# Side-chain substitutions in a nanobody designed against Pseudomonas YjhB

The starting design was a nanobody (VHH) modelled against the ADP-ribose pyrophosphatase YjhB, a NUDIX-family enzyme from Pseudomonas. All structures and binding outcomes were computed from predicted complexes, not measured.

Target sequence: MRVRKSARLLVVSPARRILLFRFAHASGALNGSSYWATPGGAVEEGETFASAALRELLEETGIRAPSLGEPVGFRRFEMRMSDGEVVEALEHYFYVRAATEEVCNSLWTTEERAVIAEHRWWTLDDLPLSEETIWPERLTEMVARALAA

Starting nanobody sequence: QVQLVESGGGSVQAGGSLRLSCAASGSTSGNYDMAWFRQAPGKGREGVAVIGIIVYYSDAVKGRFTISQDNAKNTLYLQMNSLKPEDTAMYYCAAVKKGLPSFDLDNPDRVAYWGQGTQVTVSS

Structure prediction before any mutation:
């Protein structure tokens, strides 16, 4: 089973809200799926998890950060890709303090524009109350650990 | 409406393999993840595996069973290897409602549509 490495970002605003994107798939193996997830994406050839995190942060939000700390969370699970391939997903999560709640989408790829339906800044108290699918499952706990550090 | 029809059950000796298939009619994409459940004699139905964006297996079958899906054929599979007598059960294909914050293999109330089942018998 192929290992797919991804860097994910816990982007927290001065209002202590976390940025999530709603992904909605209209084709492929994931057609009809709708869920909220942190910004992020695959680690590309020649990247570390940290350098992938910085790239994805810039591409998906427009936020430039000079560096990131150590990962604040990890996940490993089996995941189905939009082409139907099942991979072992290996995720590292990085905390980012955003200066504002502005999200710039000028660098989104054609694929991202096709599947990212919206973004929202969620208060941490709202996360456990939502009936929508939000990933990672224990997001509130991961964010709390990052904030305490 | 979704209709689910299982096949591929049968009798096999311990250590053997079987491959179950589930043909779906109607649209199964969009609103459902697909799953296998089983019910042993005298027990309730229990989740075996689910395939959505995340693929989950029960601890009892992890490493031995593989769930897969061929969307072009609208078909769900369960490859069962290293079968044990305790795997003897009626196996059900299921369509499970998407959009909940967690997967719960032990909660059959999430199932929107059930197949009729296919019997798997594993002899010692």
């Amino acid at each position: 089973m192929r290992v797919r490495k991804s860097a994910r970002l816990l982007v927290v605003s001065p209002a202590r809200r976390i940025l999530l994107f709603r992904f909605a798939h209209a084709s492929g193996a994931l057609n009809g799926s709708s869920y909220w997830a942190t910004p992020g994406g695959a680690v590309e050839e020649g990247e570390t998890f940290a350098s992938a995190a910085l790239r994805e942060l810039l591409e998906e939000t427009g936020i430039r950060a000079p560096s990131l700390g150590e990962p604040v969370g990890f996940r490993r699970f089996e995941m189905r890709m939009s082409d139907g391939e099942v991979v072992e997903a290996l995720e590292h999560y990085f905390y980012v303090r955003a200066a504002t709640e502005e999200v710039c989408n000028s660098l989104w790829t054609t694929e991202e524009r096709a599947v990212i339906a919206e973004h929202r800044w969620w208060t941490l108290d709202d996360l456990p109350l939502s009936e929508e699918t939000i990933w990672p499952e224990r997001l509130t706990e991961m964010v709390a650990r990052a904030l305490a550090a | 409406q979704v209709q689910l029809v299982e096949s591929g059950g049968g009798s096999v000796q311990a250590g053997g393999s079987l491959r179950l298939s589930c043909a779906a009619s109607g649209s199964t994409s969009g609103n459902y993840d697909m799953a296998w459940f089983r019910q042993a004699p005298g027990k309730g139905r229990e989740g075996v595996a689910v395939i959505g964006i995340i693929v989950y297996y029960s601890d009892a079958v992890k490493g031995r069973f593989t769930i897969s899906q061929d969307n072009a054929k609208n078909t769900l599979y369960l490859q069962m290897n290293s079968l044990k007598p305790e795997d003897t059960a009626m196996y059900y294909c299921a369509a499970v409602k998407k959009g909940l914050p967690s997967f719960d293999l032990d909660n059959p109330d999430r199932v929107a549509y059930w197949g009729q089942g296919t019997q798997v018998t594993v002899s010692s």

Residues are numbered sequentially along each chain, not by an antibody scheme.

The nanobody's CDR2 lay along a target strand, with Ile53 and Val55 forming backbone-to-backbone hydrogen bonds to target Arg80 and Glu78, respectively. Binder Ile53 and Ile54 rested on a largely hydrophobic surface that included target Trp135, while binder Ile51, Gly52 and framework Gln69 also engaged target Arg80. In CDR3, Lys98 hydrogen-bonded to target Ser33, and the backbones of Gly99 and Leu100 to target Thr133. CDR1 added a backbone hydrogen bond between Gly30 and target Asn31.

## CDR2 along the target strand

Round 1 changed binder isoleucine 53 to tyrosine, and predicted affinity decreased. Ile53 had nestled against target Leu30, Ser33, Tyr35 and Trp135, whereas the variant could not be placed with confidence. A large ring with a polar tip probably fitted poorly among these residues. The starting design remained the current lead.

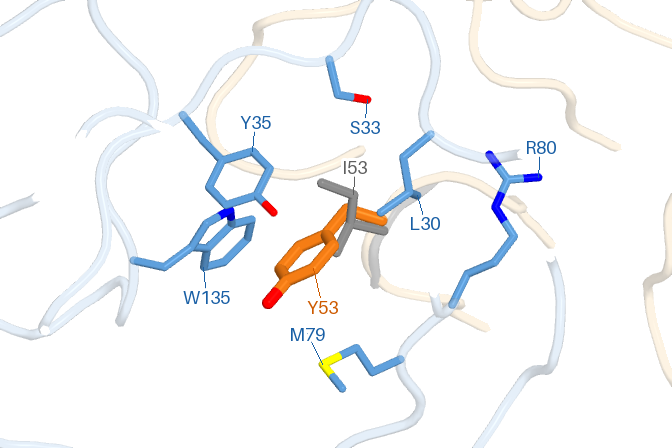
Isoleucine 53 to tyrosine near target Leu30, Ser33, Tyr35 and Trp135, with the old side chain gray, the new one orange and target residues blue. Only one of the repeated predictions is pictured each time, with dashes for its possible hydrogen bonds; the description keeps to bonds found in a majority of the models.

In round 2, substitution of CDR2 valine 55 to asparagine gave a poorer predicted binder. Val55 had paired with the backbone of target Glu78 and leaned on target Val86; no reliable complex emerged with asparagine. Valine is nonpolar and favors an extended backbone, and asparagine may have served less well in both respects.

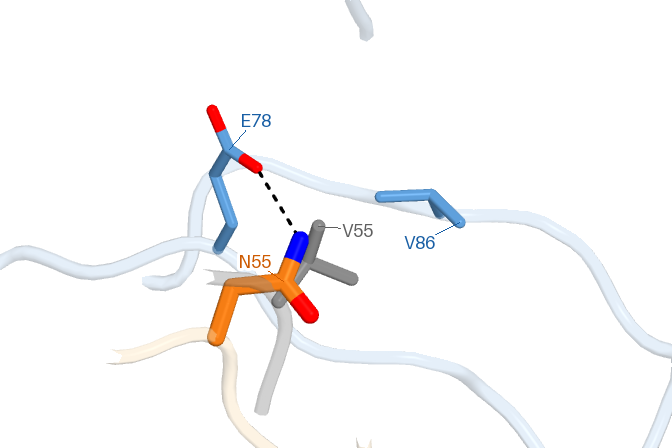
Valine 55 to asparagine, shown with target Glu78 and Val86.

Predicted affinity also decreased in round 3, with CDR2 isoleucine 54 to methionine. Ile54 had packed against the rings of target Phe77 and Trp135, and the variant's binding mode was uncertain. Because methionine is also hydrophobic, the result suggested that isoleucine's branched, less flexible shape mattered.

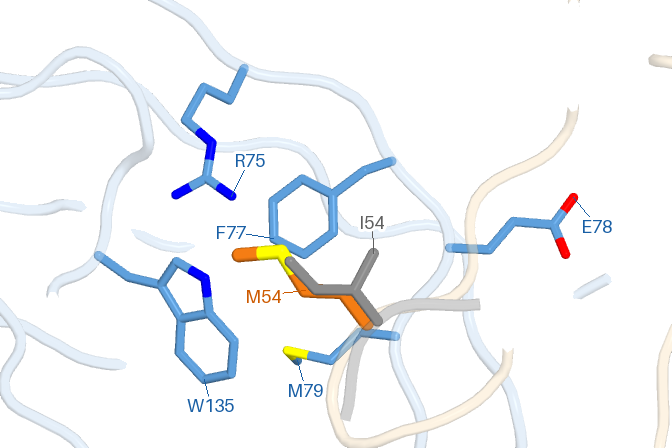
Isoleucine 54 to methionine, with target Phe77, Met79 and Trp135.

Round 4 converted CDR2 tyrosine 57 to glutamate and yielded a poorer predicted binder. Tyr57 had only grazed target Glu78, yet its replacement left no dependable model of the complex. Repulsion between the glutamates was a possible cause, although so slight a contact could not establish it.

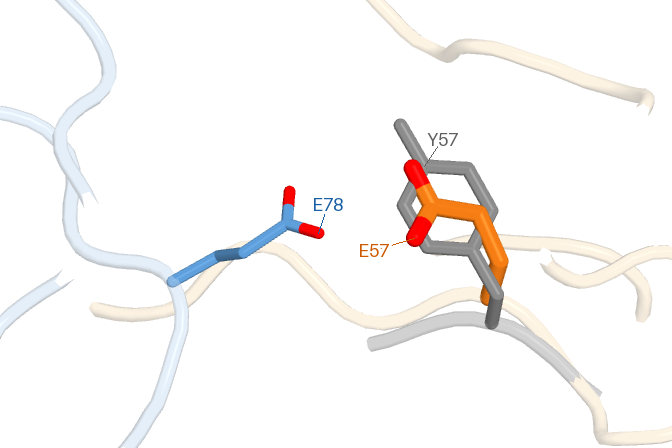
Tyrosine 57 to glutamate beside target Glu78, with the variant laid onto the earlier design's pose.

When round 5 changed CDR2 isoleucine 53 to serine, predicted affinity decreased. The variant had no well-defined position on the target. Small, polar serine presumably could not replace the nonpolar surface that isoleucine had offered to target Leu30, Tyr35 and Trp135.

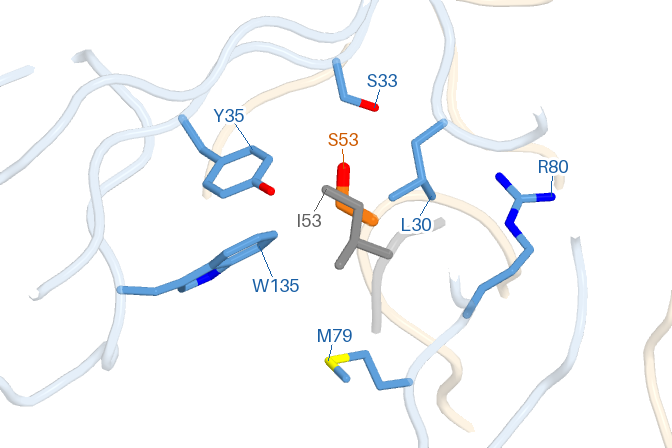
Isoleucine 53 to serine, superimposed on the earlier pose, with target Leu30, Ser33, Tyr35 and Trp135.

Round 6 changed the same residue, isoleucine 53, to proline and produced a better predicted binder. Pro53 retained the packing against target Leu30, Tyr35 and Trp135, though not Ser33. It also kept the backbone hydrogen bond to target Arg80, which proline, lacking an amide hydrogen, can accept through its carbonyl. Elsewhere, binder Tyr56 gained a hydrogen bond to target Glu137 and binder Lys98 settled against target Gly32, while binder Gly52 lost its bond to target Arg80.

Taken with tyrosine and serine, this implied a preference for a compact, nonpolar residue at position 53, and the ring may also have steadied the loop. The variant became the current lead.

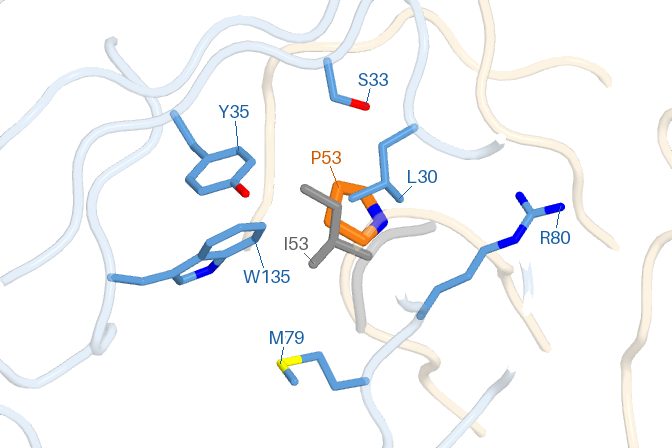
Isoleucine 53 to proline among target Leu30, Tyr35, Arg80 and Trp135.

## CDR3 at the Ser33 and Thr133 segments of the target

In round 7, substitution of binder lysine 98 to isoleucine sharply decreased predicted affinity relative to the Pro53 lead. Lys98 had lain against target Gly32 and hydrogen-bonded to target Ser33, and the variant gave no trustworthy arrangement. A shorter, branched hydrocarbon probably lacked the reach and polarity suited to this stretch of the target.

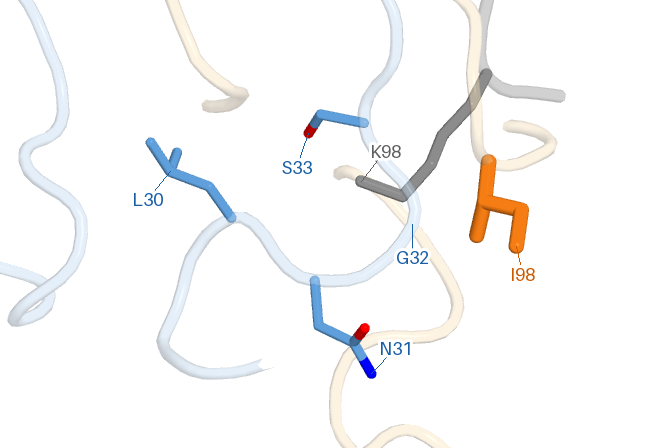
Lysine 98 to isoleucine, with target Leu30, Asn31, Gly32 and Ser33.

Round 8 changed CDR3 glycine 99 to asparagine, and predicted affinity increased greatly. Glycine had offered only a backbone hydrogen bond to target Thr133. Asn99 kept it, added hydrogen bonds to the backbone of target Gly32 and Ser34, and packed against target Ser33 and Ser34. Binder Pro101 also came to rest on target Glu131.

An amide side chain can both donate and accept hydrogen bonds, which suits exposed backbone and probably helped this residue bridge the two target segments. The design carrying Pro53 and Asn99 became the current lead.

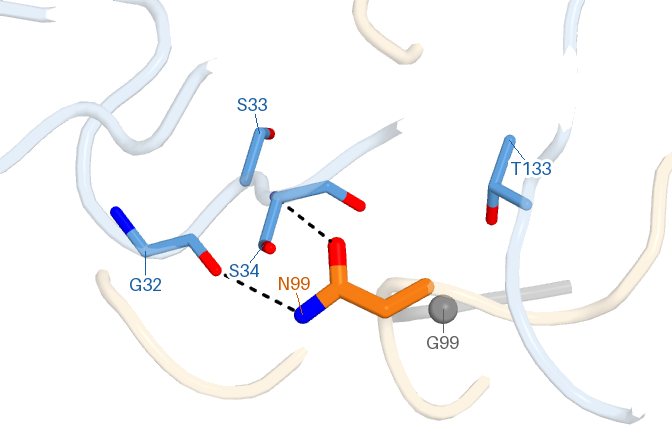
Glycine 99 to asparagine, with target Gly32, Ser33, Ser34 and Thr133.

Substitution of CDR3 phenylalanine 103 to tyrosine, in round 9, made a poorer predicted binder. Phe103 had brushed target Glu137, whereas Tyr103 held no consistent contact. Binder Lys98 and Ser102 gained hydrogen bonds to target Asn31 and Glu137, respectively. However, binder Asn99 lost its bond to target Gly32 and its packing against target Ser33, and binder Leu100 lost its bond to target Thr133. The added hydroxyl apparently shifted the loop at the expense of more useful contacts.

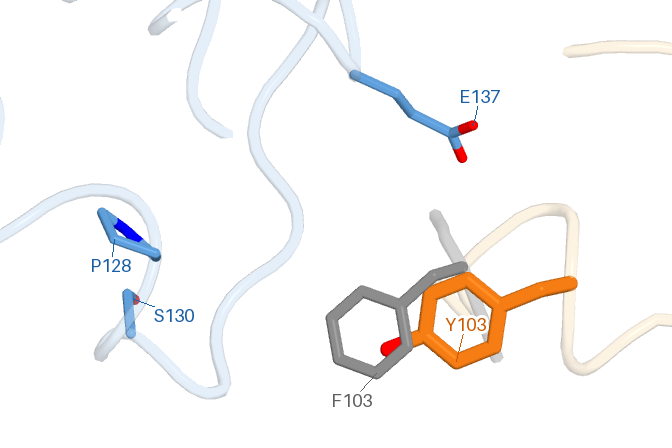
Phenylalanine 103 to tyrosine, with target Pro128, Ser130 and Glu137.

## CDR2 against target Phe77, Trp135 and Arg80

Round 10 changed binder isoleucine 54 to glycine, giving a far poorer predicted binder than the current lead. The complex could no longer be modelled reliably. Glycine left no side chain to cover target Phe77 and Trp135, and its flexibility may also have loosened the neighboring backbone pairing.

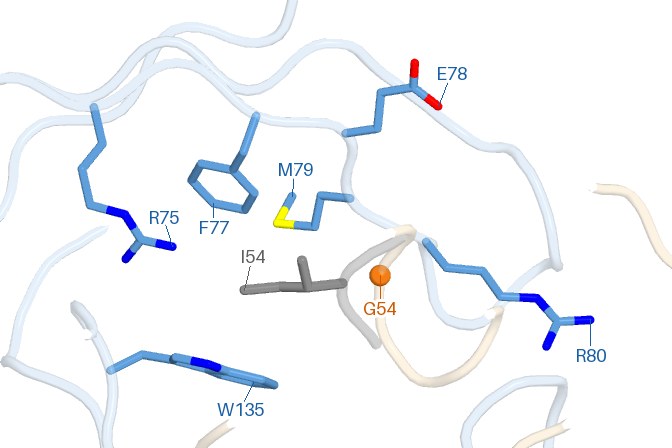
Isoleucine 54 to glycine, overlaid on the earlier pose, with target Phe77, Met79 and Trp135.

With isoleucine 54 to lysine in round 11, predicted affinity again decreased steeply, and the nanobody's placement was unresolved. Lysine would have brought a charge to the aromatic surface of target Phe77 and Trp135, probably at a cost in desolvation. Methionine, glycine and lysine together pointed to a need for both hydrophobic bulk and a matching shape.

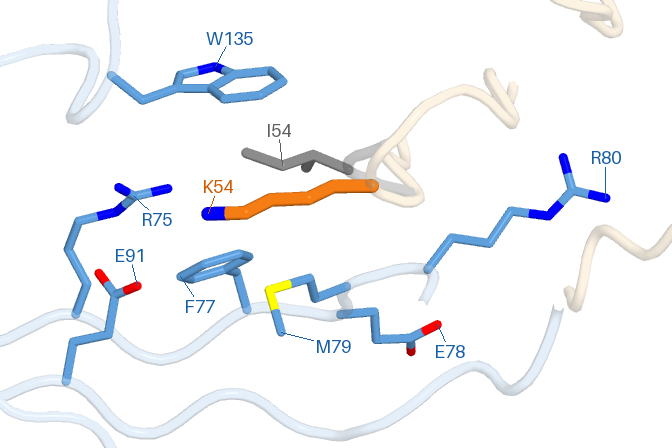
Isoleucine 54 to lysine, laid onto the earlier pose, with target Arg75, Phe77, Glu91 and Trp135.

Round 12, CDR2 isoleucine 51 to histidine, produced a much poorer predicted binder. Ile51 had pressed against target Arg80, and no convincing complex was obtained with histidine. An aliphatic side chain can lie along the hydrocarbon portion of arginine, whereas a polar ring may have fitted badly and disturbed the nearby hydrogen bonds to that residue.

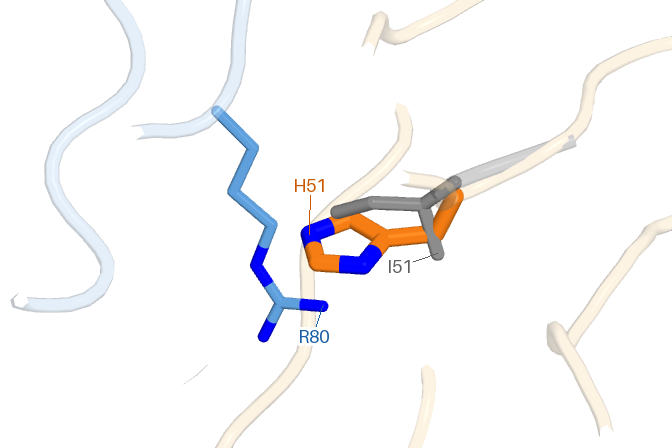
Isoleucine 51 to histidine beside target Arg80, superimposed on the earlier pose.

## CDR3 beside the target's Gly32–Ser34 backbone

In round 13, binder asparagine 99 to proline caused a large decrease in predicted affinity. Pro99 only skimmed target Ser34 and Thr133, without the hydrogen bonds of Asn99. Packing of binder Lys98 against target Gly32 and of binder Pro101 against target Glu131 also disappeared. Proline has neither a polar side chain nor a backbone amide hydrogen, so the residue that suited position 53 seemed ill matched to this polar site.

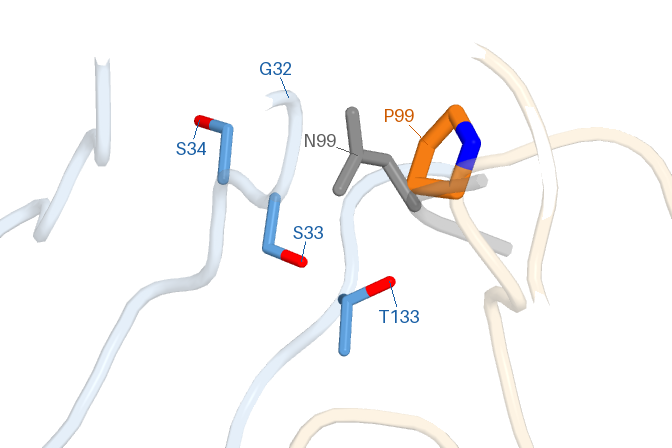
Asparagine 99 to proline, with target Gly32, Ser33, Ser34 and Thr133.

Round 14 changed asparagine 99 to threonine, and the variant was a far poorer predicted binder. Its contacts could not be assigned with confidence. Although threonine can form hydrogen bonds, its shorter, branched side chain probably could not reach the backbone of target Gly32 and Ser34 as the amide had. Polarity alone appeared insufficient, and Asn99 was retained.

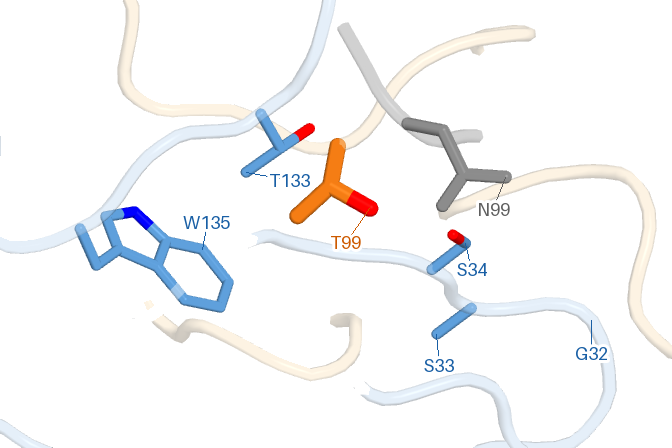
Asparagine 99 to threonine, overlaid on the earlier pose, with target Gly32, Ser33, Ser34 and Thr133.

## CDR1 and CDR3 near the target loops

Round 15 changed CDR1 serine 29 to threonine and left predicted affinity essentially unchanged. Both residues made only glancing contact with target Asn31, so the extra methyl group apparently had little to engage or obstruct. The substitution was not carried forward.

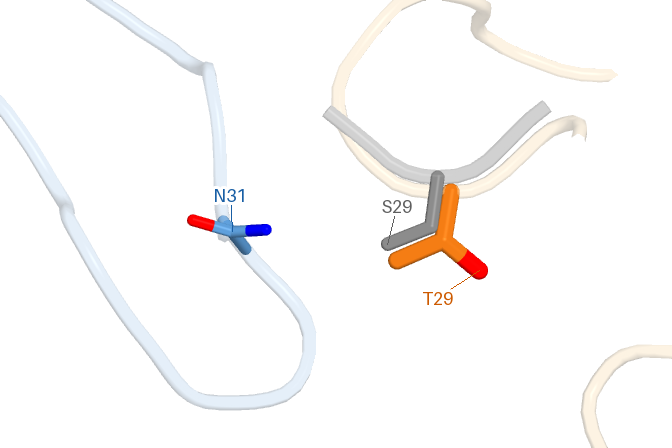
Serine 29 to threonine beside target Asn31.

Substitution of CDR3 leucine 100 to isoleucine, in round 16, gave a comparable predicted binder. Either residue hydrogen-bonded to target Thr133 through its backbone, which probably explained why a similar side chain made little difference. The current lead kept Leu100.

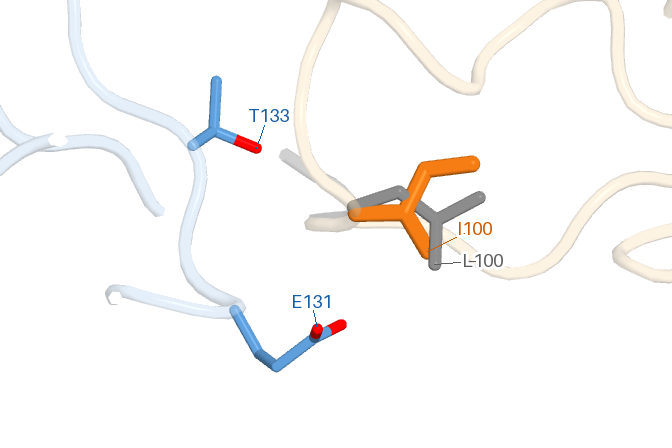
Leucine 100 to isoleucine, with target Glu131 and Thr133.

After CDR3 arginine 110 was changed to lysine in round 17, predicted affinity stayed about the same. Neither residue touched the target consistently, and the positive charge was conserved. Binder Lys98 gained a hydrogen bond to the backbone of target Asn31 without evident benefit, and Arg110 remained in the current lead.

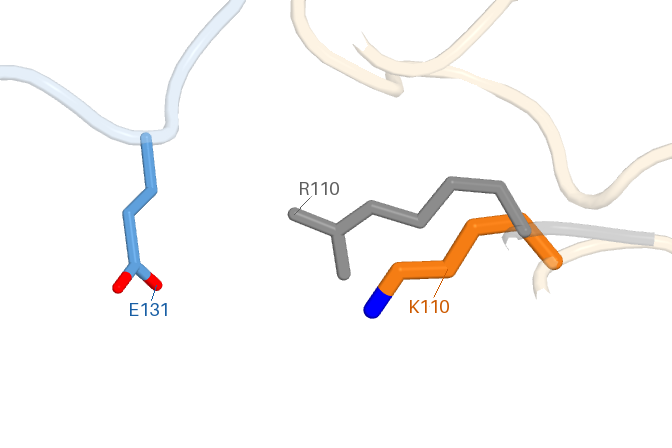
Arginine 110 to lysine, shown with target Glu131.

## CDR2 beside target Glu78 and Val86

Round 18 changed binder valine 55 to tyrosine, and predicted affinity decreased greatly. In the current lead, Val55 paired with the backbone of target Glu78 and packed against both that residue and target Val86. The variant could not be positioned reliably, perhaps because the bulky ring crowded the paired backbones. Together with the asparagine result, this suggested a site for a small, nonpolar, branched residue.

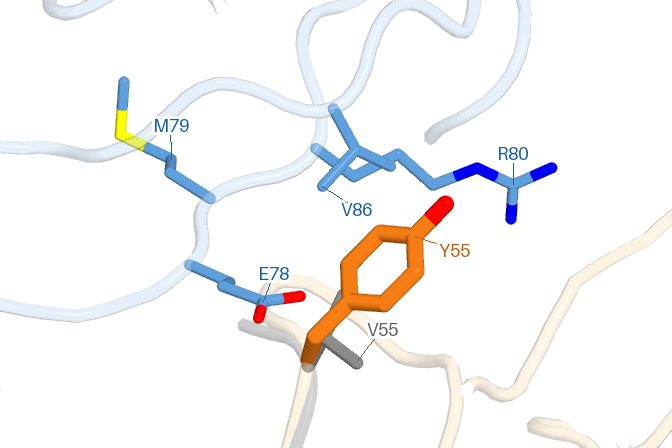
Valine 55 to tyrosine, laid onto the earlier pose, with target Glu78, Met79, Arg80 and Val86.

## The interface as a whole

The best design carried two substitutions, isoleucine 53 to proline and glycine 99 to asparagine. It was a far better predicted binder than the starting nanobody, although its interface was modelled with only moderate confidence.

Final nanobody sequence: QVQLVESGGGSVQAGGSLRLSCAASGSTSGNYDMAWFRQAPGKGREGVAVIGPIVYYSDAVKGRFTISQDNAKNTLYLQMNSLKPEDTAMYYCAAVKKNLPSFDLDNPDRVAYWGQGTQVTVSS

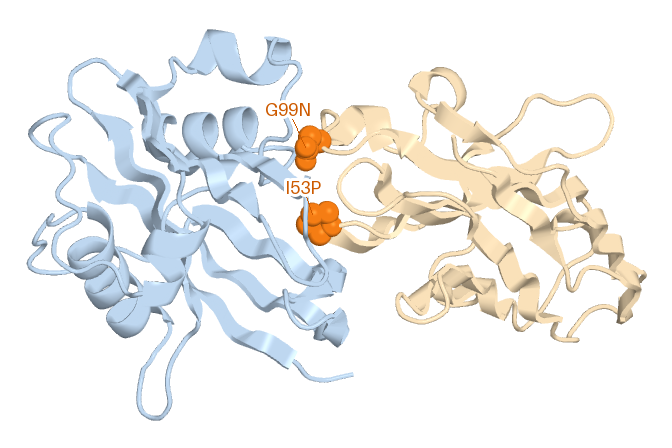
The whole final complex, with the target pale blue, the binder pale orange and the side chains that differ from the start as orange spheres.

In CDR2, the predictions favored backbone pairing with target Glu78 and Arg80, supported by closely fitting nonpolar side chains. These were Ile51 against target Arg80, Pro53 against target Leu30, Tyr35 and Trp135, Ile54 against target Phe77 and Trp135, and Val55 against target Glu78 and Val86. Framework Gln69 added a hydrogen bond to target Arg80.

In CDR3, they favored polar contacts, with Lys98 reaching target Ser33 and Asn99 linking the backbone of target Gly32 and Ser34 to target Thr133. Position 100 contributed through its backbone and accepted leucine or isoleucine. Binder Pro101 met target Glu131, and binder Ser102 met target Trp135 and Glu137, but neither position was varied.

The predictions disfavored bulky aromatics at binder positions 53 and 55, polar or charged replacements at 51 and 53–55, glycine or methionine at 54, isoleucine at 98 and loss of the amide at 99. Conservative substitutions at 29 and 110 were neutral, but light contact did not guarantee tolerance: the models preferred tyrosine over glutamate at 57 and phenylalanine over tyrosine at 103.